# A nanobody against ribosomal protein mL53

A helical phenylalanine, with a leucine and a second phenylalanine on a nearby strand, marks this site on large ribosomal subunit protein mL53 from Aspidochirotida. The binder was a 113-residue nanobody. All structures and binding effects were computed, and none was measured.

Target, possibly one domain of the protein: MAKRAFEQVSLQFVKQIRLQFCPWEKSAKETRSFFSIIATNKVRETNPNCKFKTEVKHDGSTPQVLIEFDDGKKLLFKSEHLMCKEMVQKFTAIQQQKVAGAVNGGP

Starting nanobody: EVQLVESGGGVVQPGGSLRLSCVASRITLRGRFMAWYRQTPGNQRDWLATIISDDLTSYADSVKGRFTVSRDNAKNTVYLQMNSLRPEDTALYYCRDLDDHYWGQGTLVTVSS

In silico complex, binder last:
Amino acid sequence: MAKRAFEQVSLQFVKQIRLQFCPWEKSAKETRSFFSIIATNKVRETNPNCKFKTEVKHDGSTPQVLIEFDDGKKLLFKSEHLMCKEMVQKFTAIQQQKVAGAVNGGP
Amino acid sequence: EVQLVESGGGVVQPGGSLRLSCVASRITLRGRFMAWYRQTPGNQRDWLATIISDDLTSYADSVKGRFTVSRDNAKNTVYLQMNSLRPEDTALYYCRDLDDHYWGQGTLVTVSS
Repeated sequence: MAKRAFEQVSLQFVKQIRLQFCPWEKSAKETRSFFSIIATNKVRETNPNCKFKTEVKHDGSTPQVLIEFDDGKKLLFKSEHLMCKEMVQKFTAIQQQKVAGAVNGGP
Repeated sequence: EVQLVESGGGVVQPGGSLRLSCVASRITLRGRFMAWYRQTPGNQRDWLATIISDDLTSYADSVKGRFTVSRDNAKNTVYLQMNSLRPEDTALYYCRDLDDHYWGQGTLVTVSS
């Protein structure tokens, strides 16, 4: 089960991704890197209907990435909890569970 | 050492346009959060615009609709296109890497008649 870290990311079943960040915050590199990967044109092409939104804060808050799936479930990432690679792995595992559920639930 | 070098500043009349460049060495800008700031004498730096990933952008209200941030990954360069310039846009303009927090030295823009 070898995934190249960033070439297999898919946004199938993802409704919206929202980034909240403060341009003065200095500590939360991993969440920004994660967002940069999922927001590439290559990844966005996997689901052109997925909406990307940004909210800029001025209060020093750490960045957050909120992912809402088509079924209404939400996944929240913050930098202090995971490395970028772990965020990609966690997102991909959850996204693939939705793919598997669609196939298995299909009749 | 990492360097960010801004260029393209100069003197322009109100209503004019300038394009600033920020060239990076010893880091690759692809995929990074890059931002532009400016500073007027006696004031703190103000955030103006951020470019994220390939082309997702955010702007401060004061420049929205007049300034456009863009990136050329092949040239390792970030740009700030400034249109409809006003005297209050006179400032020292800085490029910044938000991932590792590098700053450039700044490029001066003067808007006067």

Numbering runs sequentially along each chain, without an antibody scheme. Every swap was made in the nanobody.

## The strands and the helix face

The S58F design, altered in CDR2, was built from the starting nanobody and was predicted to be a far weaker binder. The serine had hydrogen-bonded to target T54, and with phenylalanine the complex could not be modelled reliably. The ring may have been too bulky.

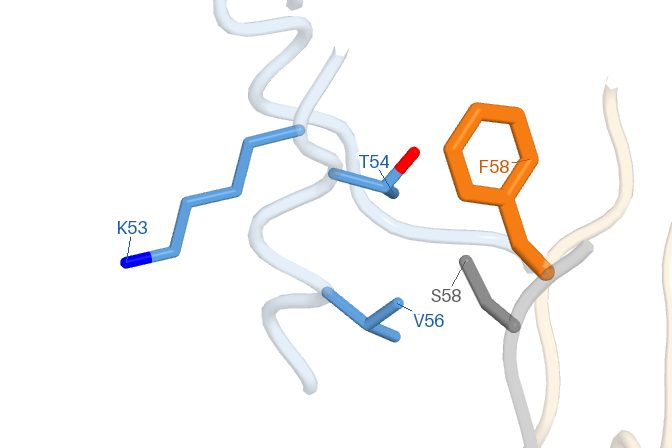
S58F beside target K53, T54 and V56, with the old side chain gray, the new one orange and target residues blue. Here and below, any dashes link polar atoms that lie close in one sampled model; only those that persist from model to model count as bonds in the text.

F33W, in CDR1, yielded a binder expected to grip more firmly, and it became the current lead. Phenylalanine had rested against target L19, R32 and F35. Tryptophan kept all three, reached target F21 and hydrogen-bonded to target S36. Its larger ring and NH donor probably suited a hydrophobic patch with a polar rim.

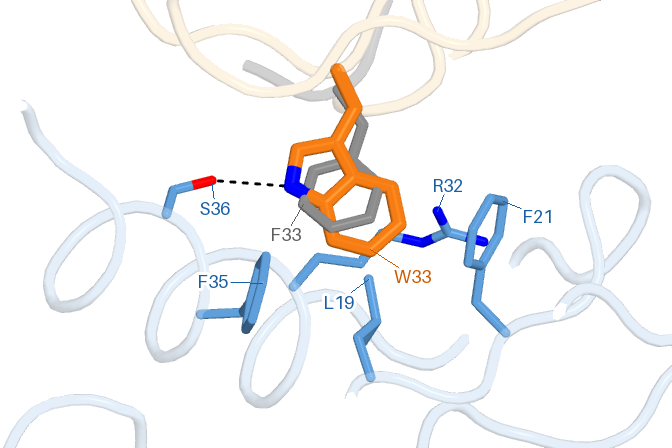
F33W with target L19, F21, R32, F35 and S36.

Pairing I52P with S53A in CDR2 weakened predicted binding. The isoleucine had leaned on target F35 and the serine on target A39. Proline found no lasting contact, and alanine only grazed target S36. Lost packing or a reshaped loop could have been responsible.

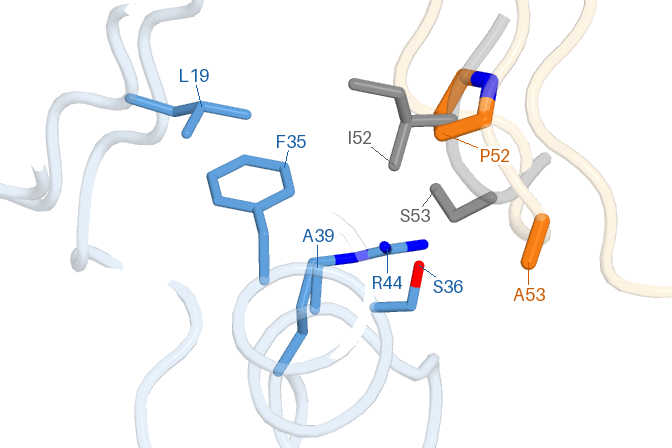
I52P and S53A near target F35, S36 and A39.

The design combining W33F and S58R was predicted to bind far more weakly than the current lead. It replaced both the tryptophan on the hydrophobic patch and the serine bonded to target T54, and gave no dependable structure. Phenylalanine at 33 had worked in the starting complex, which cast suspicion on the long arginine.

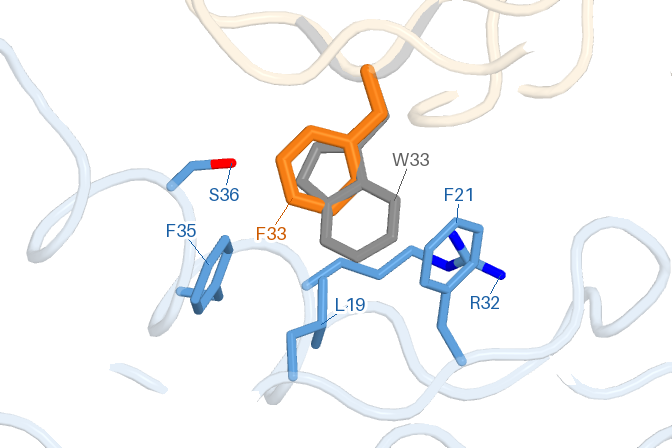
W33F, laid onto the earlier design's pose, with target L19, F21, R32, F35 and S36.

## The proline loop and the end of the helix

L56I in CDR2 with R96Y in CDR3 gave a firmer predicted grip, and both swaps were carried forward. Isoleucine kept leucine's contacts with target F35 and F52 and added target R44. Tyrosine preserved arginine's hydrogen bond to the target P23 backbone, settled against that proline and removed a positive charge near target K26. Nanobody Y37 also switched its hydrogen bond from target P23 to target H58, while nanobody D55 lost its salt bridge to target R44. Better packing and less repulsion were both plausible, but neither swap could be credited alone.

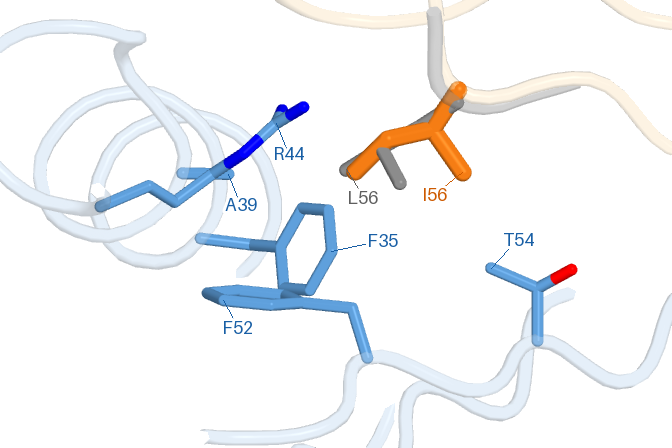
L56I with target F35, R44 and F52.

The computed consequence of D54N, in CDR2, was greatly weakened binding. Aspartate had nestled against target T40 and N41, with hydrogen bonds to the N41 backbone and, through its own backbone, to target R44. Asparagine retained most of this but bonded to the backbone of target A39 instead of N41. So large a loss from so similar a shape suggested that the carboxylate mattered, perhaps as a hydrogen-bond acceptor near the positive arginine.

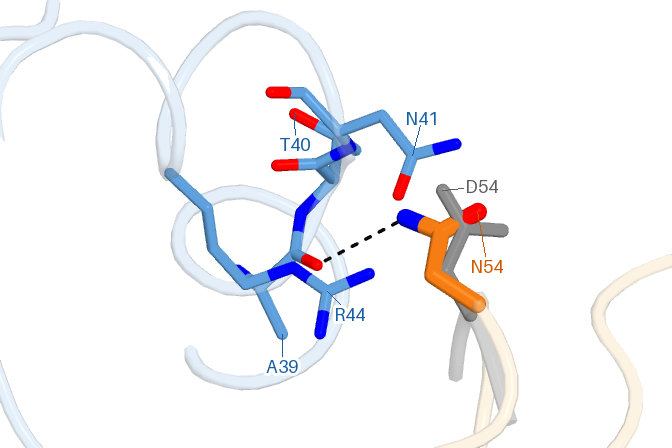
D54N with target A39, T40, N41 and R44.

## Across the hydrophobic patch and its margins

The design carrying W33L and, in CDR2, T50W was a far weaker binder in the prediction. The original tryptophan had spanned the patch, and the threonine had earlier touched target F21. No trustworthy arrangement emerged, so moving the large ring to position 50 evidently did not replace it at 33.

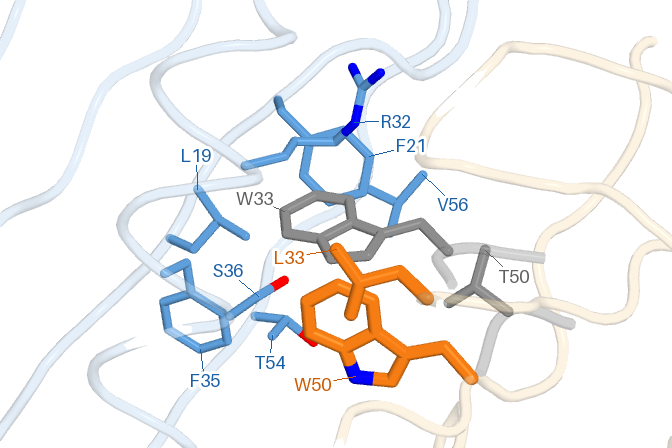
W33L and T50W near target L19, F21, F35 and T54.

D54M yielded a binder modelled to hold on much less firmly. Methionine maintained none of aspartate's contacts with target T40, N41 and R44. A neutral, greasy chain seemed a poor match for this polar spot.

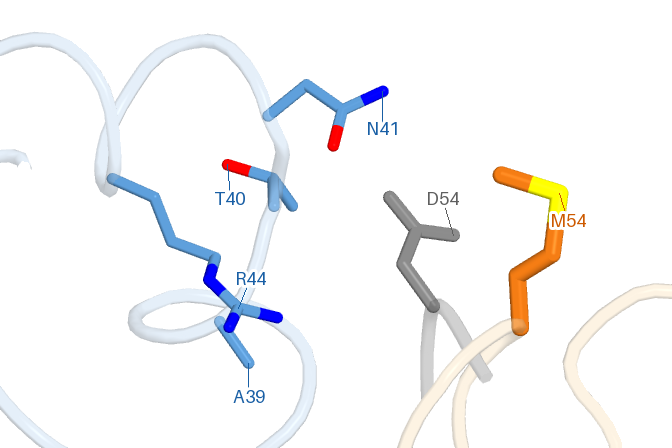
D54M with target A39, T40, N41 and R44.

S58Y together with Y96R sharply weakened predicted binding, leaving the binding mode unresolved. The pair removed the serine bonded to target T54 and the ring lying against target P23. Restoring the positive charge may have hurt, but the result also matched those of the other large residues at 58.

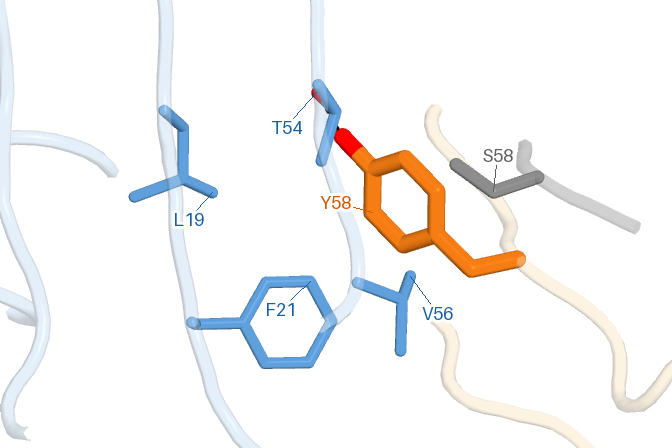
S58Y near target L19, F21, T54 and V56.

The L98I design, altered in CDR3, was predicted to be the stronger binder and became the current lead. Both side chains touched target F21 and P23, so any improvement in fit was subtle. Elsewhere, nanobody D99 regained a salt bridge to target R32, and nanobody S53 packed against target S36. The branched isoleucine may have steadied the loop. Nanobody S58 lost its hydrogen bond, suggesting that size mattered more there than the bond did.

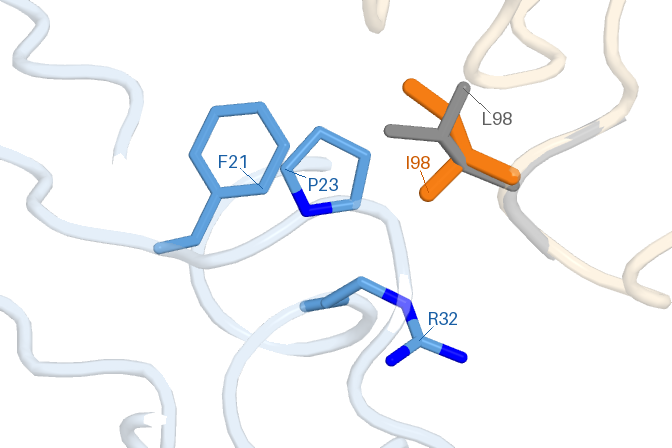
L98I with target F21, P23 and R32.

## Along the helix

D54S with I56Q gave a much looser predicted grip. Serine replaced aspartate's network with a hydrogen bond to the target A39 backbone. Glutamine still touched target R44 but lost isoleucine's contacts with target F35 and F52. Either the missing carboxylate or the missing hydrophobic contact could have explained it.

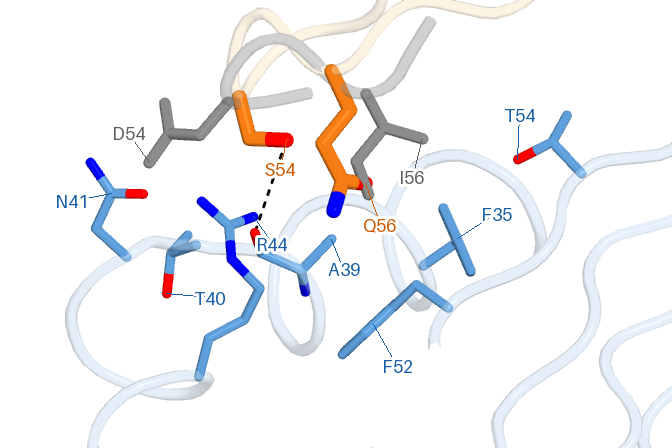
D54S and I56Q with target F35, A39, N41, R44 and F52.

Combining S53V with H101G, in CDR3, left predicted binding about the same, and neither swap was kept. Valine traded serine's hydrogen bond to target S36 for broader contact with target F35, S36, A39 and T40. Glycine gave up most of histidine's contact with target K26, although nanobody Y96 and the backbone of I98 gained hydrogen bonds to that lysine. Both positions may have been tolerant, or gains may have offset losses.

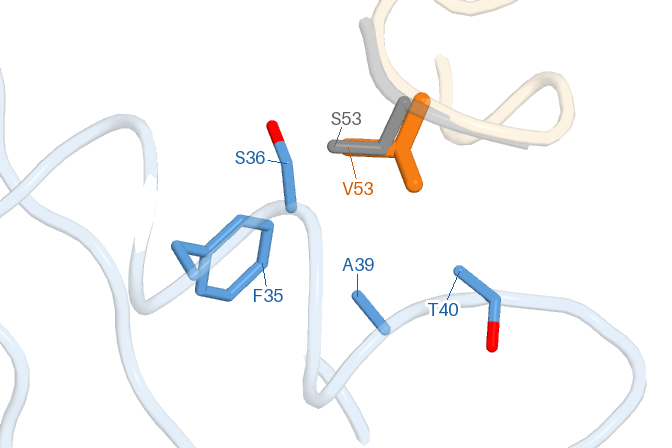
S53V with target F35, S36, A39 and T40.

## Around the target's phenylalanines

The design with W33L alone was predicted to be far weaker than the current lead, and it could not be placed on the target with confidence. Leucine has neither the broad ring that had covered the patch nor a donor for target S36. This swap was therefore enough for a large loss even without T50W.

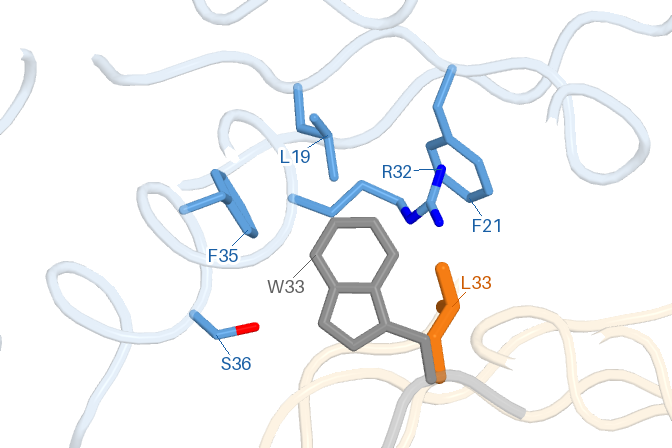
W33L with target L19, F21, R32, F35 and S36.

I52Q yielded a binder expected to grip far less firmly. Isoleucine had touched both target F21 and F35, whereas glutamine only hydrogen-bonded to target T54. Nanobody D54 also lost part of its network. A polar bond apparently could not make up for leaving the two rings.

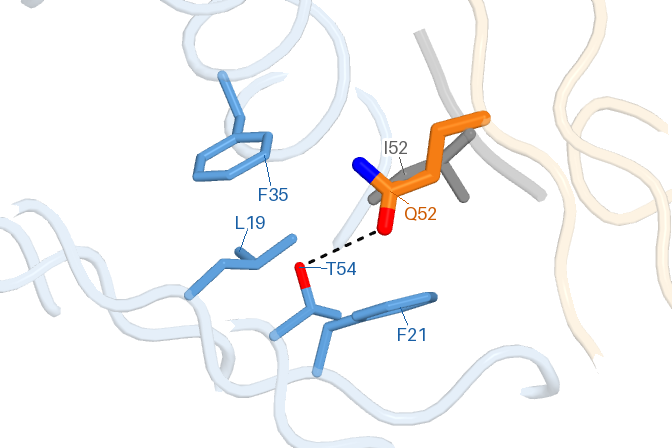
I52Q with target L19, F21, F35 and T54.

W33Y with I56W greatly weakened computed binding. Tyrosine kept target F21, R32 and the hydrogen bond to S36, and added one to the R32 backbone, but lost target L19 and F35. Tryptophan at 56 touched target R44, F52 and T54, also letting go of F35. Losing that ring from both positions was a likely cause, though the swaps' shares were unknown.

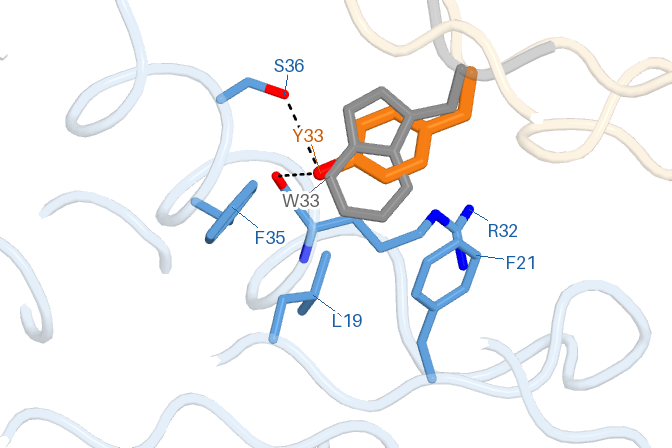
W33Y with target L19, F21, R32, F35 and S36.

The I52M design was a much weaker binder in the model. Methionine still touched target F35 but exchanged target F21 for T54. As with glutamine, a longer, flexible chain missed F21, suggesting that isoleucine's compact shape mattered as well as its hydrophobicity.

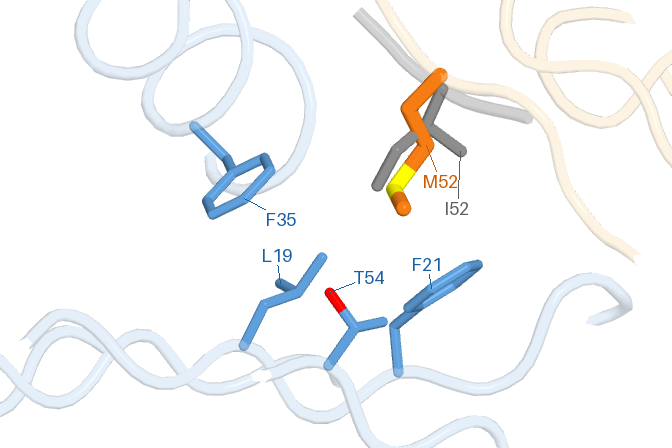
I52M with target L19, F21, F35 and T54.

## The whole interface

The best design carried F33W, L56I, R96Y and L98I. It was predicted to bind far better than the starting nanobody, with a confidently modelled interface.

Final nanobody: EVQLVESGGGVVQPGGSLRLSCVASRITLRGRWMAWYRQTPGNQRDWLATIISDDITSYADSVKGRFTVSRDNAKNTVYLQMNSLRPEDTALYYCYDIDDHYWGQGTLVTVSS

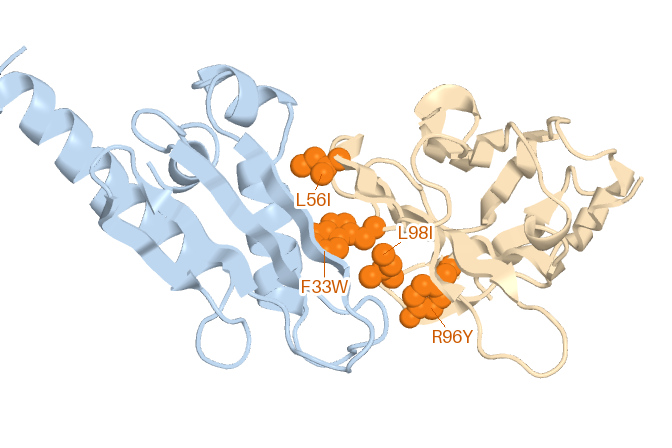
The final complex, with the target pale blue, the nanobody pale orange and side chains that differ from the start as orange spheres.

The predictions favored close hydrophobic coverage of target F21 and F35, with tryptophan at nanobody position 33 and isoleucine at 52 and 98. They also favored isoleucine at 56 and tyrosine at 96, against target F35 and P23 respectively, though these improved only as a pair. At the polar margins, the preferred design had aspartate at 54 beside target N41 and R44, and retained nanobody D99, never varied, opposite target R32.

The predictions argued against bulky residues at nanobody position 58, smaller ones at 33, long flexible chains at 52 and neutral replacements at 54. New hydrogen bonds did not rescue designs that gave up contact with the target's central phenylalanines.